# Substitutions in a nanobody against a cyanobacterial carrier domain-containing protein

The target was a carrier domain-containing protein from Cyanophyceae.

Target sequence: MIVKKNQNIGQQIRQFILEEFPQANERSLGENETFLGSDIVDSLGIVKLMTFVETEFGITVEDEDLQPENFQSIASLSEFVKTKLAQK

Starting nanobody sequence: QLQLQESGPGLVKPSETLSLTCTVSGGSGKLWALLWGWIRQPPGKGLEWIGHINALGLTYYEPSLENRVTISVDTSKNQFSLKLSSVTAADTAVYYCARLDALTGVEHRGQGTLVTVSS

All structures and binding effects described here were computed rather than measured.

## Trial 1: Trp32 to Ala

Changing the binder's Trp32 to Ala cost a great deal of predicted affinity. In CDR1, the first antigen-binding loop, the tryptophan had rested against target Val47, Met50, Thr51, Glu54, Val61 and Leu66. With alanine, the nanobody could not be placed reliably, probably because a methyl group could not cover this broad, largely nonpolar patch.

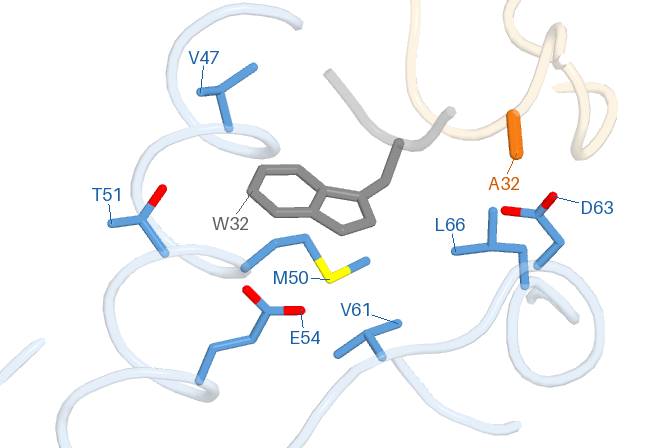
Trp32 to Ala, overlaid on the earlier pose, with the old side chain gray, the new one orange, and target residues including Val47, Met50 and Leu66 blue. Throughout, dashed lines are the polar contacts of just the one model drawn; a bond that most other predictions lack is treated as absent in the text.

## Trial 2: Leu35 to Thr

Assessed for binding, the Leu35 to Thr variant was predicted to be far weaker than the working design, still the starting sequence. This CDR1 leucine had packed against target Ser43, and threonine left no convincing complex. Being shorter and more polar, it may have filled the space poorly.

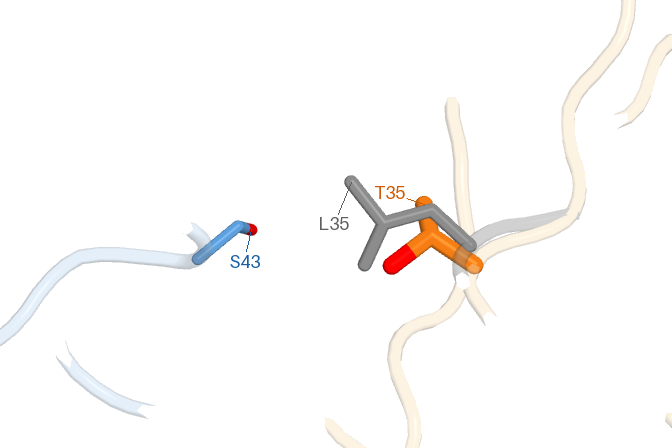
Leu35 to Thr, overlaid on the earlier pose, beside target Ser43.

## Trial 3: Leu56 to Val

Predicted binding after the Leu56 to Val substitution was much weaker. From CDR2, leucine had reached a hydrophobic cluster of target Leu36, Ile46, Met50, Leu66 and Phe71. Valine, also nonpolar but a carbon shorter, gave no dependable binding mode, suggesting that reach and shape mattered here.

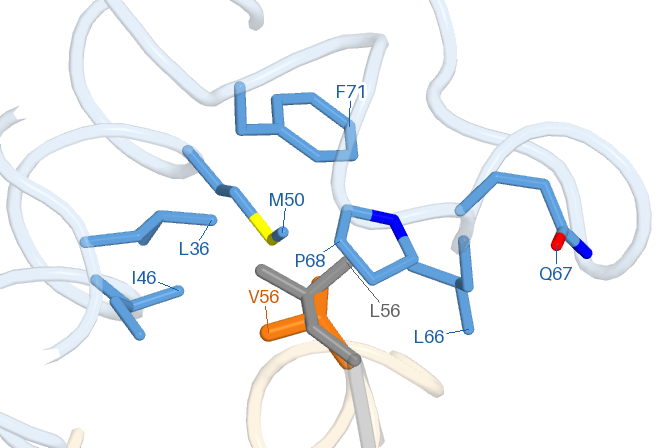
Leu56 to Val, with target residues including Leu36, Ile46, Met50, Leu66 and Phe71.

## Trial 4: Asn54 to Leu

Asn54 to Leu, in CDR2, was predicted to make a far better binder than the working design. Asparagine had only grazed target Ile46, whereas leucine packed against target Ser43. Elsewhere, binder Tyr60 gained contact with target Asp42 and Ser43, and binder Ala102 with target Val47, while binder Leu56 lost target Ile46.

The benefit may have come from this wider resettling of the interface. The variant became the working design.

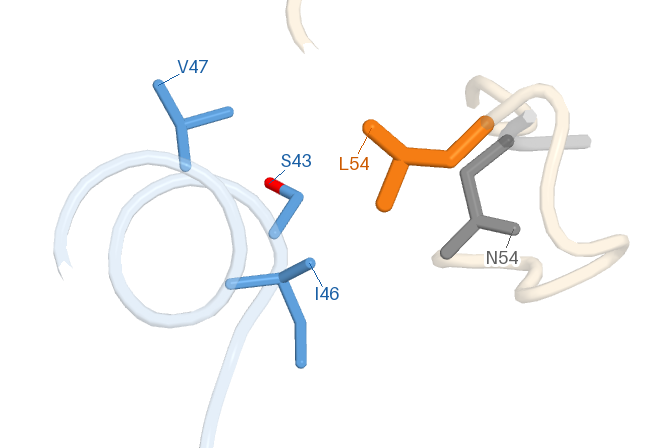
Asn54 to Leu, with target Ser43, Ile46 and Val47.

## Trial 5: Gly105 to Asp

All told, the Gly105 to Asp variant was expected to bind much more weakly. This CDR3 glycine had made no lasting target contact, yet aspartate left the pose uncertain. Contacts did not explain the loss; perhaps the loop needed glycine's flexibility or tolerated the charge badly.

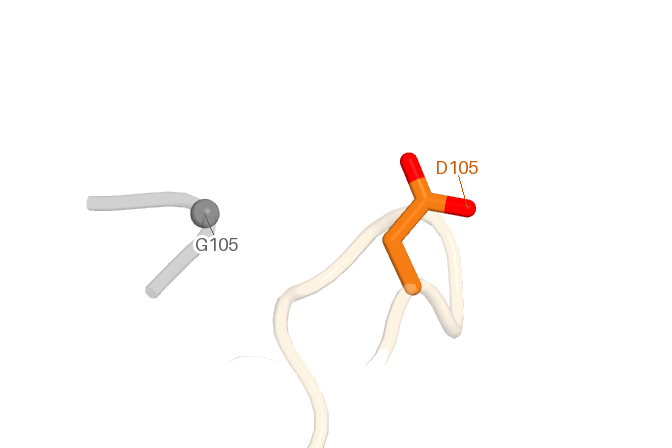
Gly105 to Asp, overlaid on the earlier pose, with no target residue near enough to show.

## Trial 6: Leu35 to Tyr

Modeling suggested that Leu35 to Tyr greatly loosened binding. In the working design, leucine only brushed target Ser43, but the bulkier tyrosine gave no credible complex. Since smaller threonine had also fared badly, leucine may have served mainly to support the nanobody's own loops.

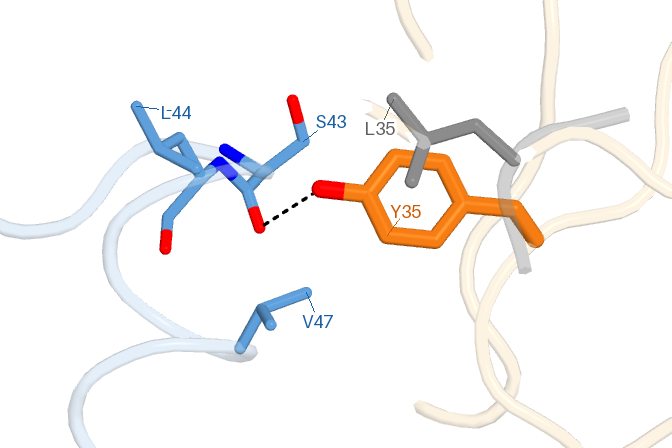
Leu35 to Tyr, with target Ser43, Leu44 and Val47.

## Trial 7: Leu54 to Asp

With Leu54 changed to Asp, predicted affinity was essentially neither gained nor lost. Packing against target Ser43 gave way to a glancing contact with target Ile46. Binder Leu56 picked up target Leu36 and Ile46, while binder Leu58 lost the latter.

This rearrangement may have compensated. Because a charged residue did about as well as leucine, hydrophobicity alone could not explain the earlier gain over asparagine. The working design kept Leu54.

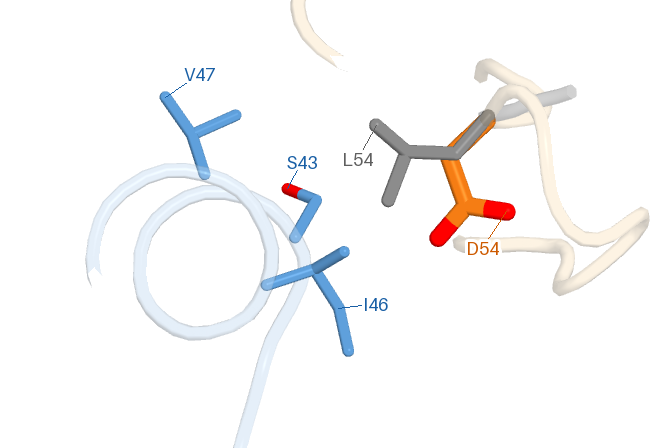
Leu54 to Asp, with target Ser43, Ile46 and Val47.

## Trial 8: Leu58 to Lys

When its binding was computed, the Leu58 to Lys variant fell far below the working design. This CDR2 leucine had lain against target Leu36 and Ile46, and with lysine no trustworthy pose emerged. Burying a charge against nonpolar side chains strips away its water without supplying a partner, which plausibly explained the loss.

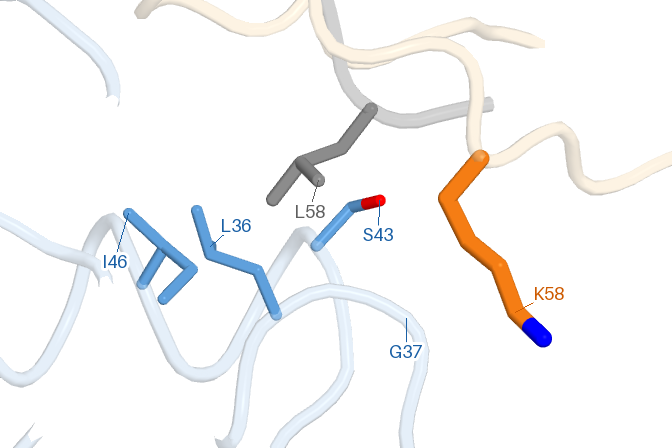
Leu58 to Lys, with target Leu36, Gly37, Ser43 and Ile46.

## Trial 9: Leu103 to Trp

Leu103 to Trp, in CDR3, was predicted to make a far poorer binder. Leucine had packed against Val47 on a target helix, whereas the variant had no well-defined placement. Tryptophan retained hydrophobic character, but its large, rigid rings may not have fitted.

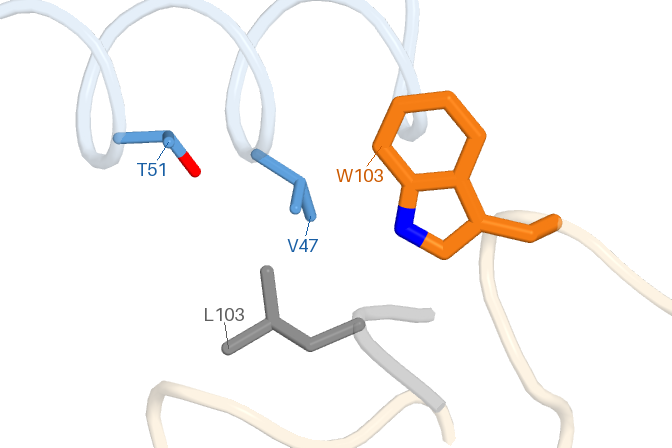
Leu103 to Trp, overlaid on the earlier pose, with target Val47 and Thr51.

## Trial 10: Leu103 to Val

Overall, the Leu103 to Val variant was expected to bind far more weakly. Where leucine had met target Val47, valine may have fallen short, and the modeled complex was unreliable. Losses with both larger and smaller side chains suggested a narrow size preference.

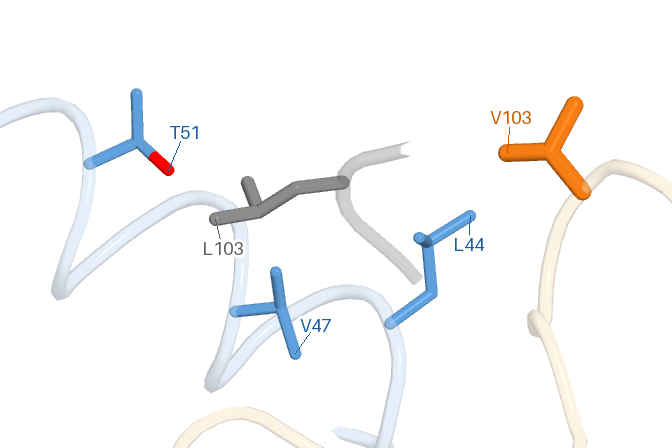
Leu103 to Val, overlaid on the earlier pose, with target Leu44, Val47 and Thr51.

## Trial 11: Val106 to Thr

The modeled complex suggested that Val106 to Thr tightened binding. Neither residue at this CDR3 position touched the target consistently, so contacts offered no explanation. Threonine keeps valine's branched shape but trades a methyl for a hydroxyl, which might have suited the loop's surroundings. The substitution joined Leu54 in the working design.

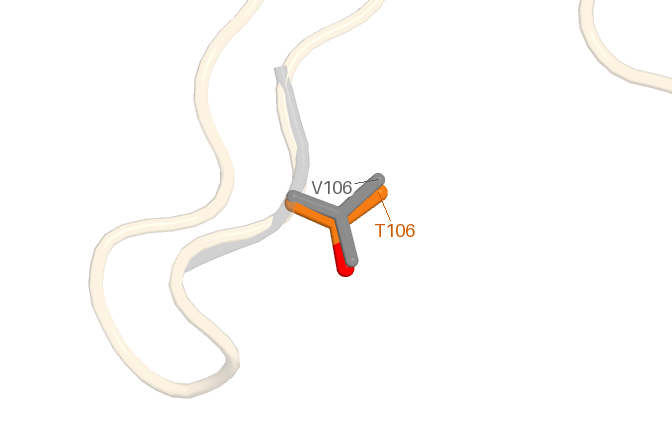
Val106 to Thr, with no target residue near enough to show.

## Trial 12: His52 to Asn

As a result of changing His52 to Asn, predicted affinity was reduced. This CDR2 histidine had formed a hydrogen bond with target Ser43, which asparagine scarcely reached. Although asparagine can make hydrogen bonds, it was probably too short here. A new hydrogen bond from binder Tyr60 to the backbone of target Val41 did not make up the difference.

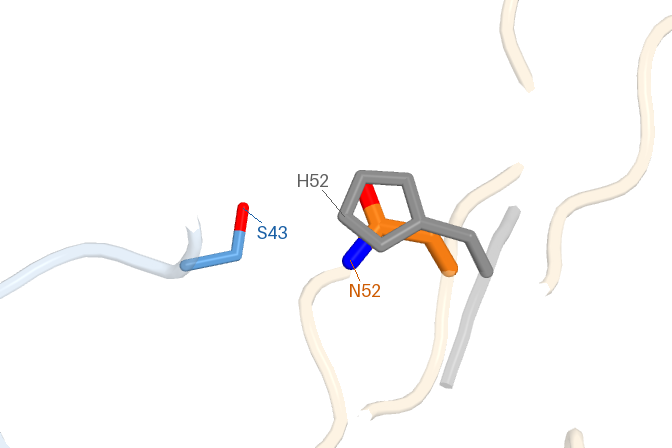
His52 to Asn, beside target Ser43.

## Trial 13: Leu31 to Tyr

Assessed for binding, the Leu31 to Tyr variant was predicted to roughly match the working design. In CDR1, leucine had touched target Asp63 and Leu66, and tyrosine kept only the latter. Meanwhile, binder Ala55 gained target Leu66, and binder Leu56 gained target Leu36 and Pro68, perhaps balancing the loss. Leu31 was retained.

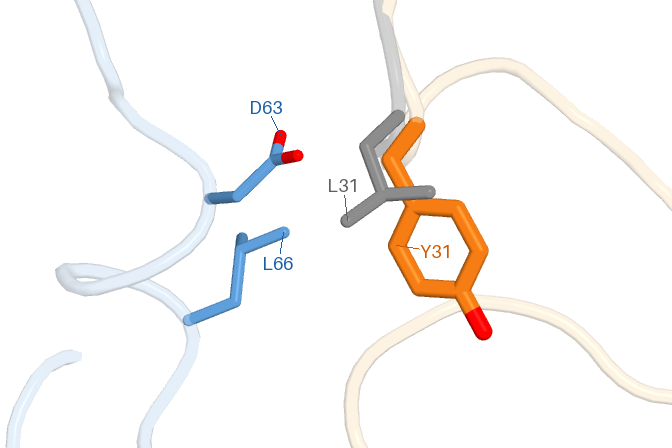
Leu31 to Tyr, with target Asp63 and Leu66.

## Trial 14: Trp32 to Ile

Computed binding after Trp32 to Ile was far weaker. Isoleucine still met target Met50 and Leu66, but gave up the packing against target Val47, Thr51, Glu54 and Val61, along with a hydrogen bond to Glu54. Together with the alanine result, this implied that the site favored tryptophan's broad ring system, and possibly its hydrogen bonding, over simple hydrophobicity.

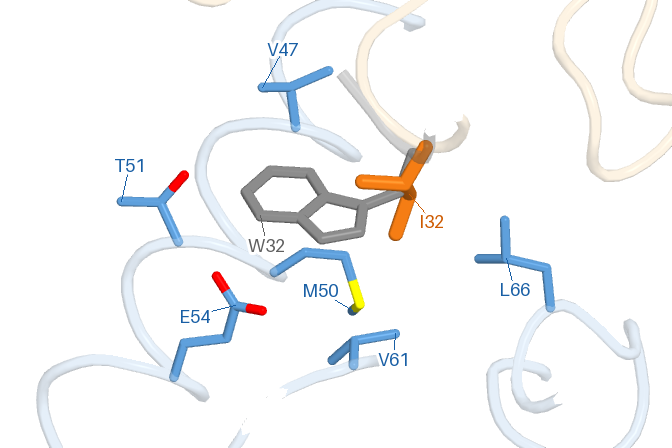
Trp32 to Ile, with target Val47, Met50, Thr51, Glu54, Val61 and Leu66.

## Trial 15: Leu58 to Met

Leu58 to Met gave a binder predicted to be about on par with the working design. Methionine preserved leucine's contacts with target Leu36 and Ile46. Set against the lysine result, this suggested that nonpolar character mattered more here than exact shape. The working design kept Leu58.

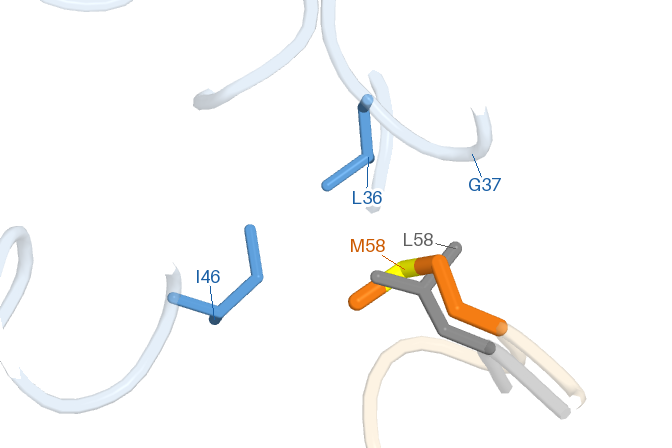
Leu58 to Met, with target Leu36, Gly37 and Ile46.

## Trial 16: His52 to Arg

All told, the His52 to Arg variant was expected to bind more weakly. The hydrogen bond to target Ser43 dwindled to a marginal contact, and binder Tyr60 stopped packing against target Asp42 and Ser43. Since neither long arginine nor short asparagine kept the bond, histidine's geometry appeared to matter.

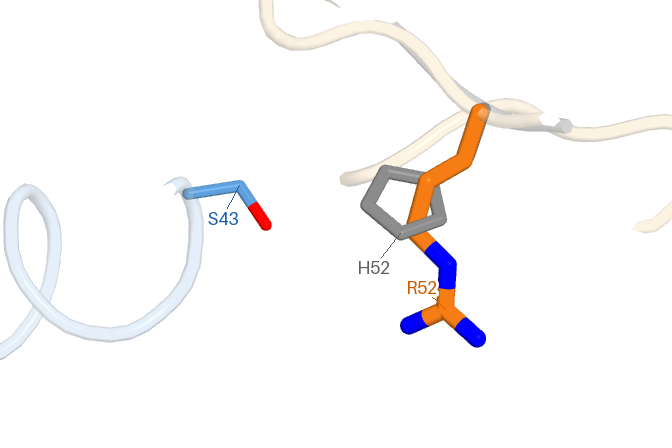
His52 to Arg, beside target Ser43.

## Trial 17: Tyr60 to Ile

The modeled complex indicated that Tyr60 to Ile loosened binding. This CDR2 tyrosine had lain against target Asp42 and Ser43 and hydrogen-bonded to the latter's backbone. Isoleucine hardly met that serine, and binder Leu103 also lost target Val47. Tyrosine's long ring and hydroxyl probably suited this polar spot better.

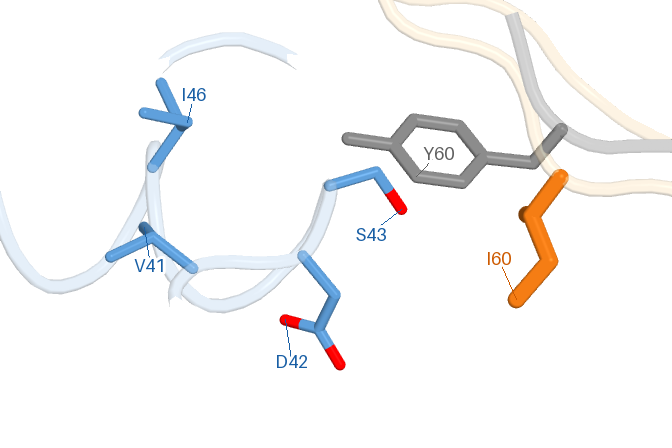
Tyr60 to Ile, with target Val41, Asp42, Ser43 and Ile46.

## The final design

The best design carried Asn54 to Leu and Val106 to Thr. Its interface was modeled with confidence, and its predicted binding was far stronger than that of the starting nanobody.

Final sequence: QLQLQESGPGLVKPSETLSLTCTVSGGSGKLWALLWGWIRQPPGKGLEWIGHILALGLTYYEPSLENRVTISVDTSKNQFSLKLSSVTAADTAVYYCARLDALTGTEHRGQGTLVTVSS

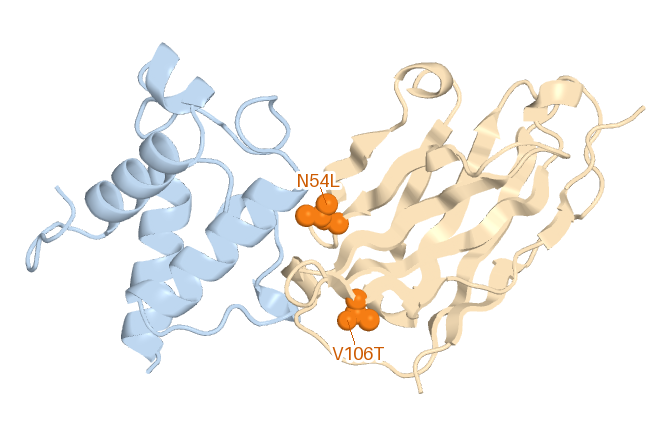
The final complex, with the target pale blue, the binder pale orange, and the substituted binder side chains Leu54 and Thr106 as orange spheres.

## What this target wants from a binder

The predictions favored well-fitted nonpolar side chains over the target's hydrophobic surface. Binder Trp32 covered the patch around target Val47, Met50 and Leu66 and hydrogen-bonded to target Glu54, which also formed a salt bridge with binder Lys30. Binder Leu56 met target Leu66, Gln67 and Phe71, while binder Leu103 met target Val47. Leucine or methionine served at binder position 58, facing target Leu36 and Ile46.

Around target Ser43, the models preferred the hydrogen bonds of binder His52 and Tyr60. Elsewhere in the binder, they favored leucine or aspartate over asparagine at position 54 and threonine over valine at 106, and accepted leucine or tyrosine at 31.

The largest predicted losses marked what to avoid in the binder: shrinking Trp32 or Leu56, resizing Leu35 or Leu103, and introducing lysine at 58 or aspartate at 105. Leu35 and Gly105 made little or no target contact, so a sparsely contacting position was not necessarily free to change.